The target is a bacterial response regulator.

Target sequence: MNSINLLIVDDEKRFLSTAKRLLDKRGMDTTICSNGPDALKILEECSIDVVLLDIKMPGGIDGMELLRRIRQERPDIEVILLTGHVSVESAVEGLKLGAFDYLLKPLTISEIQAKVEEAFARKQTKKEVARREEVDEGTDRPLTAGTRSTG

Starting binder, a nanobody numbered sequentially rather than by an antibody scheme: QVQLQESGGGLVQAGGSLRLSCAAAGRTFSIKAMGWFRQAPGKEREFVGTMDRKTGNTYYADSVKGRFIISRDNAKNTVYLQMNSLKPEDTAVYYCAASEFGYYDEEFYDYWGQGTQVTVSS

Here is the predicted structure of the unmutated complex.
Amino acid sequence: MNSINLLIVDDEKRFLSTAKRLLDKRGMDTTICSNGPDALKILEECSIDVVLLDIKMPGGIDGMELLRRIRQERPDIEVILLTGHVSVESAVEGLKLGAFDYLLKPLTISEIQAKVEEAFARKQTKKEVARREEVDEGTDRPLTAGTRSTG
Amino acid sequence: QVQLQESGGGLVQAGGSLRLSCAAAGRTFSIKAMGWFRQAPGKEREFVGTMDRKTGNTYYADSVKGRFIISRDNAKNTVYLQMNSLKPEDTAVYYCAASEFGYYDEEFYDYWGQGTQVTVSS
């Protein structure tokens, strides 16, 4: 069974180190960083399935800008937003930009794990649909076929 | 820099109720959550419930949902745990804890009280 490759982007270093330890014990392969530029490097250099992204980060590229970059450049990656109560409007905007979902602080690591697993499942479904579309384009399928999928 | 003091523990019969209090003192402005953990004999400490300091929103472990209620008195920097419909399984040392983070897992709590014993007899 392959671990989910998770990237957590959050400026709270104590959260990052603790969350990595707890999530790795639960079977994740967790990478952490505290800013947008480092996150972009990791996304270029490492295989990442899901990003957990704090919307409010001081300095540099903020969480909404990082979300836009990921959705534009790596639409295969599912993004989950972390938000405090005052950032809920930004989280809703993030959903419109293609984030998988958001999580409202405060929460537990079990809640984070569950949402990451949901996002990964959607990623795998999108990958399966894309594979089927490639097969369909490579073969002339009769329009009378009973399904849109190619087995 | 934050001190927590629990009170209100004791012996109670199954089906009864008990209210715990936790008073916070010191530099409490940095605290984002205050809540309760418990440790039964021979078991690891487990989460009971917590309250977000700013919003008053609460979150509970499944084993106590509907029976335990966290409330607060901001003027006294105090949170309460009202425990209703108590069961022998609720017997434990109850700890008040405070966190500077917006997360509820035990590892995110920096400040702890001494604990108060709650014993539920059948």
């Amino acid at each position: 069974m392959n671990s989910i490759n998770l990237l957590i982007v959050d400026d709270e270093k104590r959260f990052l180190s603790t969350a990595k330890r707890l999530l790795d014990k639960r079977g994740m392969d967790t990478t952490i960083c505290s800013n947008g530029p480092d996150a972009l490097k990791i996304l270029e250099e490492c295989s990442i399935d899901v990003v957990l992204l704090d919307i409010k980060m001081p300095g540099g590229i903020d969480g909404m800008e990082l979300l836009r970059r990921i959705r534009q450049e790596r639409p295969d990656i599912e993004v989950i937003l972390l938000t405090g109560h005052v950032s809920v409007e930004s989280a809703v905007e993030g959903l419109k930009l293609g984030a998988f979902d958001y999580l409202l602080k405060p929460l537990t690591i079990s809640e984070i794990q569950a949402k990451v697993e949901e996002a990964f499942a959607r990623k795998q479904t999108k990958k399966e649909v894309a594979r089927r579309e490639e097969v369909d384009e490579g073969t002339d399928r009769p329009l009378t076929a009973g399904t849109r999928s190619t087995g | 820099q934050v001190q927590l003091q629990e009170s209100g523990g004791g012996l109670v019969q199954a089906g009864g109720s008990l209210r715990l209090s936790c008073a916070a003192a010191g530099r409490t402005f940095s605290i984002k959550a205050m809540g309760w953990f418990r440790q039964a004999p021979g078991k690891e400490r487990e989460f009971v419930g917590t309250m977000d300091r700013k919003t008053g929103n609460t979150y509970y472990a499944d084993s106590v949902k509907g029976r335990f209620i966290i409330s607060r008195d901001n003027a006294k920097n105090t949170v309460y745990l009202q425990m209703n419909s108590l069961k022998p399984e609720d017997t434990a040392v109850y700890y008040c804890a405070a966190s500077e983070f917006g997360y509820y897992d035990e590892e995110f709590y920096d400040y702890w009280g001494q604990g108060t014993q709650v014993t539920v007899s059948s």

Every structure and binding effect described here is computed, not measured.

The first variant, T55N+F108L, scores below the starting design. It exchanges one small polar side chain for another in the binder's CDR2 and replaces an aromatic ring in CDR3 with a smaller aliphatic group. Neither design has a reliably placed binding mode, so there are no contacts to explain the difference. The starting design remains the current lead.

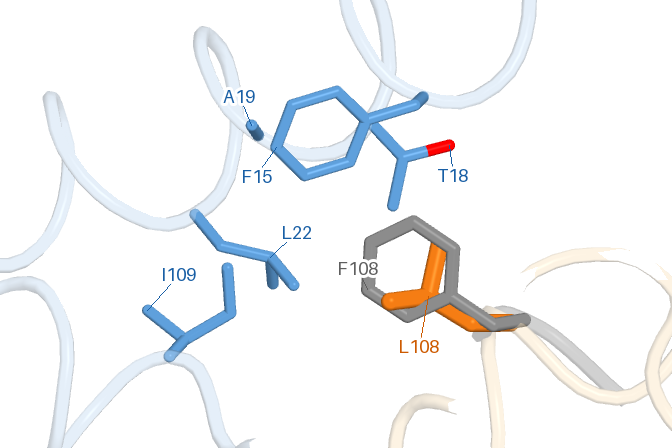
F108L is shown near target F15, T18, L22 and I109, with the old side chain gray, the new one orange and target residues blue. The close-ups each come from a single predicted structure, whose polar contacts are dashed; the discussion ignores those that don't recur across predictions.

With Y103R, the nanobody is predicted to bind worse than the current lead. A flat aromatic side chain in CDR3 becomes a flexible, positively charged one. The ring may be useful here, although the binder's position is too uncertain to show how.

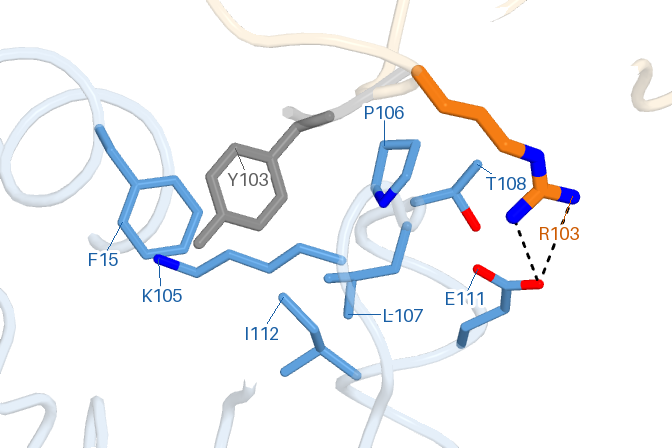
Y103R is shown with target F15, K105, P106 and L107.

D105H also scores below the current lead. Histidine removes a negative charge from CDR3 and takes up more room than aspartate. Either change could matter, and with no dependable model of the complex they cannot be told apart.

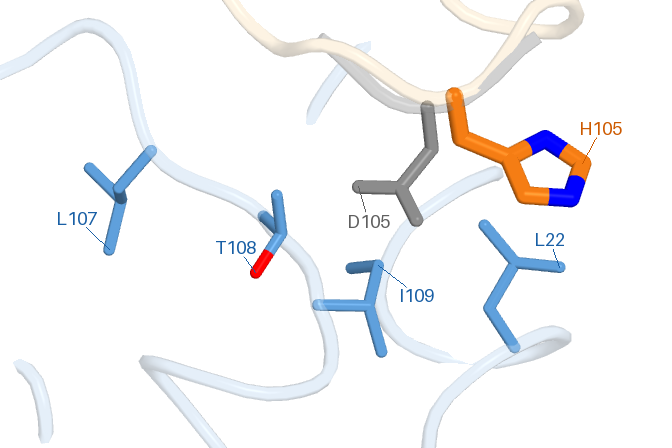
D105H is shown with target L22, L107, T108 and I109.

For Y103T+Y104F, predicted binding is worse. Of these neighboring CDR3 tyrosines, the first loses its ring and the second only its hydroxyl. Threonine is the more drastic substitution, but the two arrive together and the docking stays unresolved, so neither can be singled out.

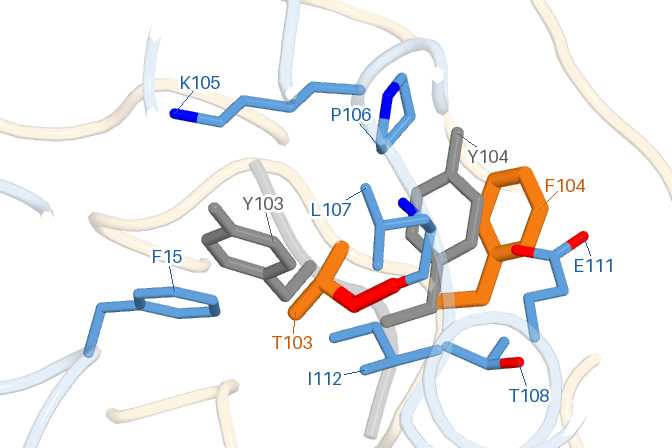
Y103T+Y104F is shown with target F15 and the stretch from K105 to T108.

D52A+F101Y scores about level with the current lead and is not kept. It strips a carboxylate from CDR2 and adds a hydroxyl to a CDR3 ring, and the binder still has no settled placement. A tie could mean that both substitutions are harmless or that they offset each other.

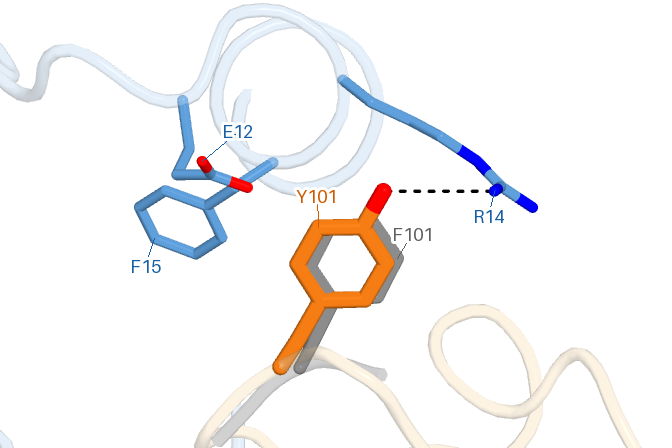
F101Y is shown with target E12, R14 and F15.

The variant D52T+Y104E is predicted to bind worse. In effect, a negative charge leaves CDR2 and appears in CDR3 at the expense of an aromatic ring. No trustworthy contacts are available to account for the result.

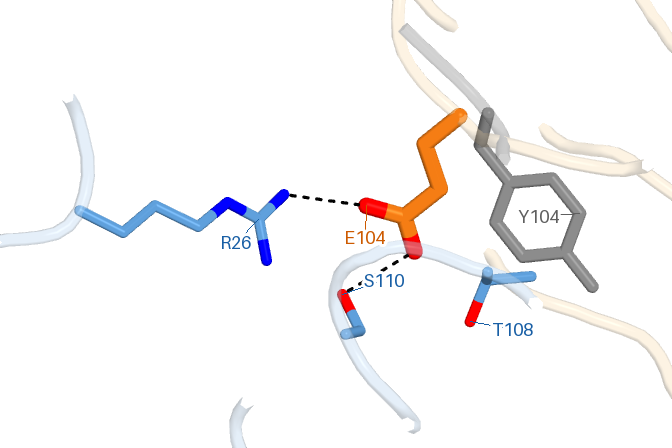
Y104E is shown near target R26, T108 and S110, with the old binder laid onto the new pose.

E107R scores below the current lead, which is still the starting design. The substitution reverses a charge within an acidic stretch of CDR3. That acidity may be helpful, but the complex is too poorly defined to identify a partner on the target.

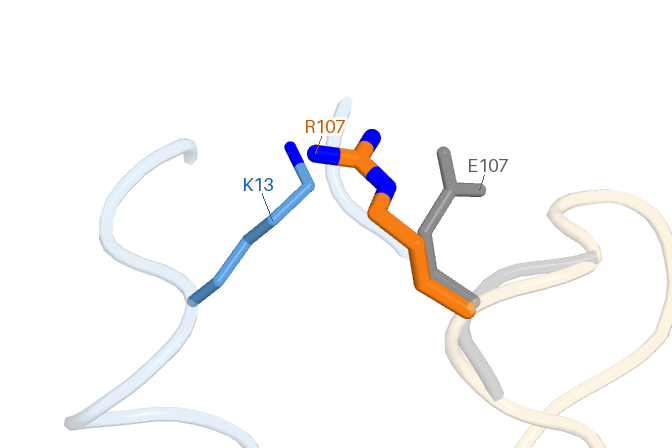
E107R is shown near target K13, with the old binder laid onto the new pose.

With F101L, the modelled interface improves, and this variant becomes the current lead. The nanobody now adopts a well-defined pose, in which L101 of CDR3 rests against target E12, R14 and F15, where a loop runs into a helix. Leucine can pack against both the phenylalanine ring and the hydrocarbon stems of the charged residues. Since neither phenylalanine nor tyrosine at this position gave a clear pose, a compact, branched side chain probably fits better than a ring.

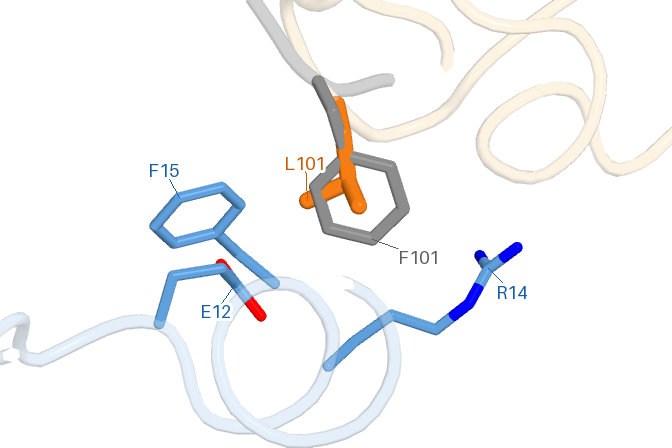
F101L is shown with target E12, R14 and F15.

D105W scores far below the new lead. Binder D105 lies against target T108 and I109 and forms a hydrogen bond to the I109 backbone, whereas with tryptophan the binder can no longer be placed reliably. Aspartate is well suited to accepting a hydrogen bond from an exposed backbone NH at the start of a helix. Tryptophan cannot take over that role and is probably too bulky as well.

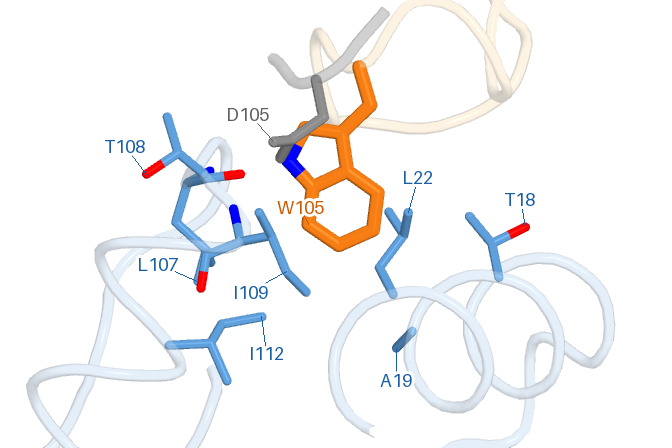
D105W is shown with target L22, L107, T108 and I109.

Under L101D, the modelled interface deteriorates sharply. The leucine's packing with target E12, R14 and F15 is gone, along with the defined pose. One might expect aspartate to pair with R14, but it would also bring a charge close to E12 and the nonpolar ring of F15. The position seems to need hydrophobic surface more than a charged partner.

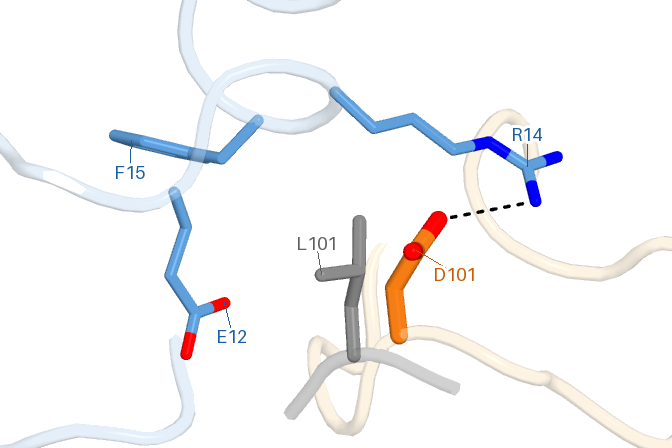
L101D is shown with target E12, R14 and F15.

D105Y is predicted to bind far worse than the current lead. Again the aspartate's hydrogen bond to the backbone of target I109 is given up, and the pose becomes uncertain. Histidine, tryptophan and tyrosine have now all scored below aspartate, which suggests that this spot beside target T108 calls for a short, negatively charged acceptor.

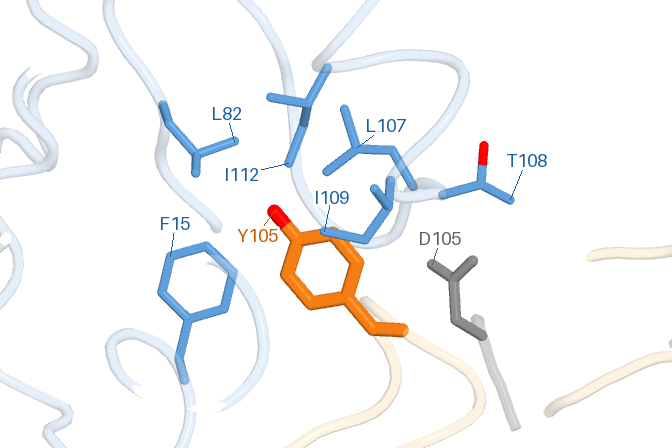
D105Y is shown near target L107, T108 and I109, with the variant laid onto the earlier design's pose.

A33L scores far above the current lead and replaces it, with F101L retained. The alanine in CDR1 makes no consistent contact with the target, but leucine reaches P106 in a target loop. Proline's nonpolar ring is a good surface for an aliphatic side chain to cover. Binder Y103 also gains a contact with L82 on a target strand, so the longer side chain may both fill a gap and help seat CDR3.

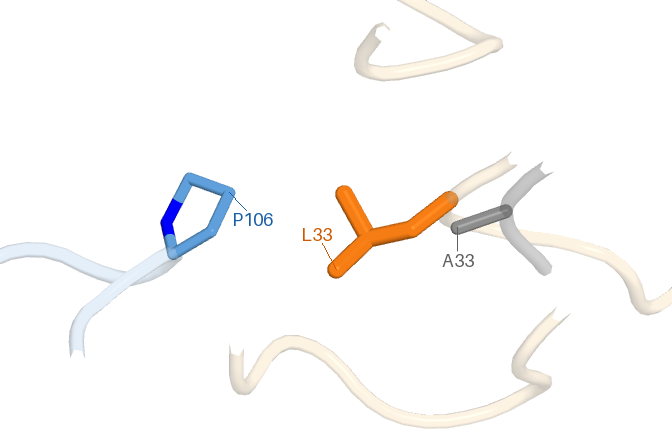
A33L is shown with target P106.

For Y103E+E107R, the modelled interface deteriorates badly. In the current lead, binder Y103 nestles among target F15, L82, K105 and L107, while binder E107 touches target L22. The variant has no dependable pose. Putting a carboxylate into the tyrosine's largely hydrophobic surroundings is likely to be costly, but E107R scored lower on its own in the starting design, so both substitutions may contribute.

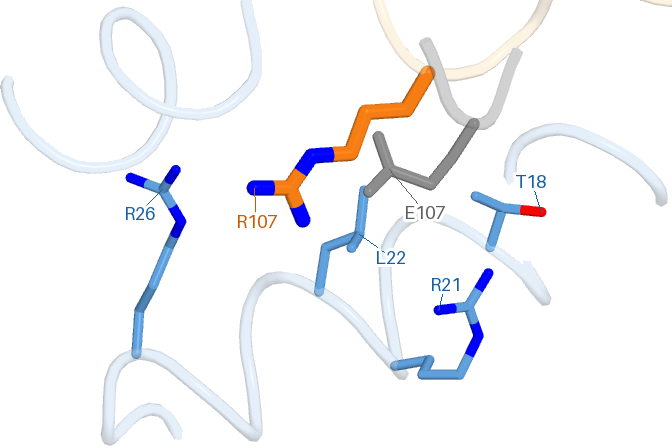
E107R is shown near target T18, R21, L22 and R26, with the variant laid onto the earlier design's pose.

Y104G+E107N likewise scores far below the current lead. Binder Y104 lies along target P106, L107 and T108, and its backbone is hydrogen-bonded to that of L107. Glycine could in principle keep this bond, but it has no side chain to pack and makes CDR3 more flexible. Asparagine, meanwhile, shortens and neutralizes the binder residue that meets target L22. The pose is no longer well defined, and the loss cannot be divided between the substitutions.

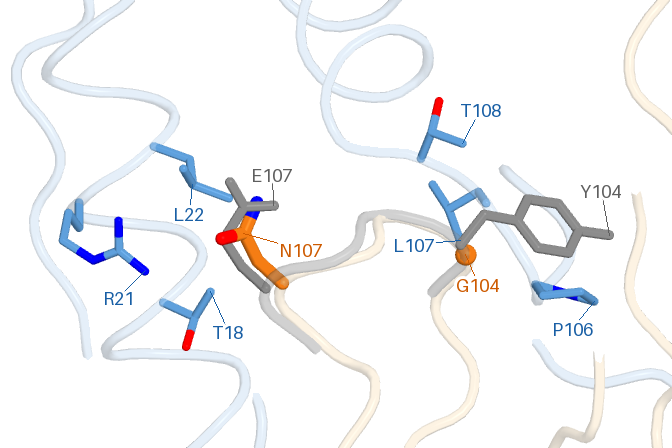
Y104G+E107N is shown with target L22, P106, L107 and T108.

The variant Y104M+D110I is predicted to bind better and becomes the current lead, keeping A33L and F101L. Binder M104 preserves the tyrosine's packing against target P106, L107 and T108 and its backbone hydrogen bond with L107, so an aromatic ring appears unnecessary there. At the end of CDR3, D110 gives up a salt bridge with target R14, and the isoleucine makes no lasting contact. Elsewhere, Y59 in the binder's CDR2 now touches target P106. Flexible methionine may let the loops settle more closely, but the contacts do not fully explain the gain, and it belongs to the two substitutions jointly.

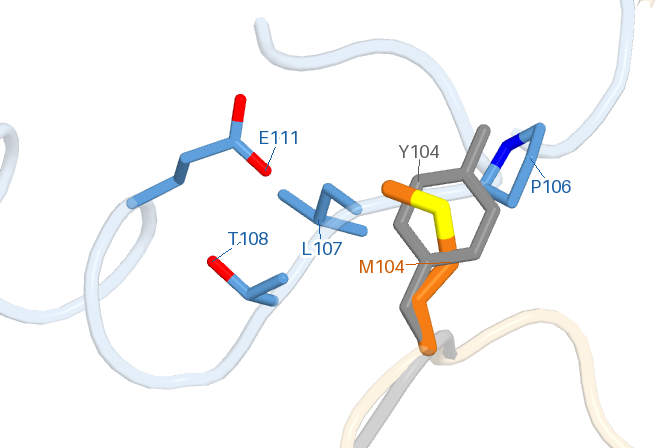
Y104M is shown with target P106, L107, T108 and E111.

E100K+Y103S scores far below the current lead. Binder E100, in CDR3, forms a salt bridge with target R14, and lysine would set like charges against each other. Serine is too small to replace the packing of binder Y103 with target F15, L82, K105 and L107. Either change could explain why the binder no longer docks in a defined way, and neither is carried forward.

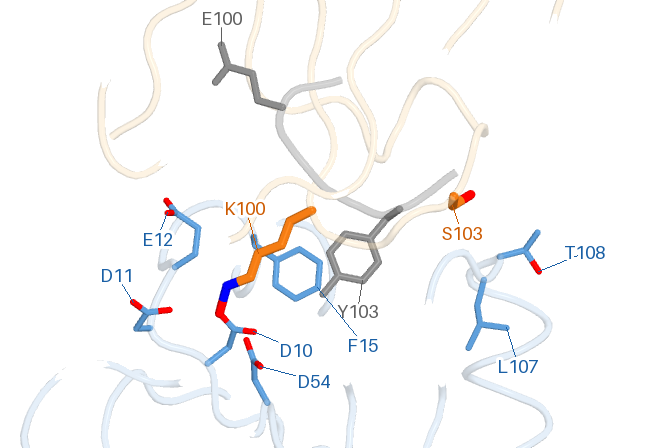
E100K+Y103S is shown with target D10, E12, F15 and L107.

The best design overall is A33L+F101L+Y104M+D110I. It has a confidently modelled interface and is predicted to bind far better than the starting nanobody.

Final sequence: QVQLQESGGGLVQAGGSLRLSCAAAGRTFSIKLMGWFRQAPGKEREFVGTMDRKTGNTYYADSVKGRFIISRDNAKNTVYLQMNSLKPEDTAVYYCAASELGYMDEEFYIYWGQGTQVTVSS

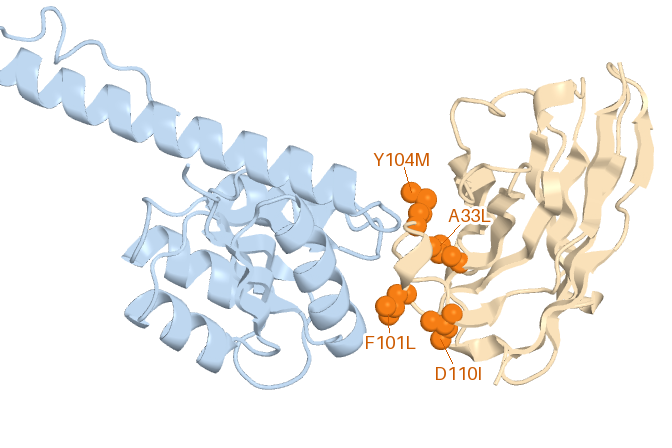
The whole final complex is shown with the target pale blue, the binder pale orange and the side chains that differ from the start as orange spheres.

The predictions favor a binder that lays CDR3 along the target loop from K105 to T108 and against the neighboring helix carrying R14, F15, T18 and L22. The backbones of binder G102 and M104 both hydrogen-bond to the backbone of target L107, and hydrophobic side chains pack around this anchor. The clearest single gains come from leucine at binder position 101, beside target F15, and leucine at position 33, which joins binder D52 and Y59 around target P106.

Position 104 does well with a long nonpolar side chain such as methionine. Tyrosine is favored at binder position 103, reaching target F15 and L82, and phenylalanine at binder position 108, against target F15, T18, L22 and I109. The evidence for F108 is thinner, since it was changed only as part of a pair.

Among the binder's acidic residues, the models favor keeping D105 for the backbone of target I109, E100 for target R14, and E107 beside target L22, though the case for E100 also rests on a paired substitution. The salt bridge from binder D110 appears dispensable, at least alongside M104. The predictions argue against rings at binder position 105, aspartate at 101, small or charged residues at 103, glycine or glutamate at 104, and positive charges at 100 or 107, bearing in mind that several of these were tried only in combination.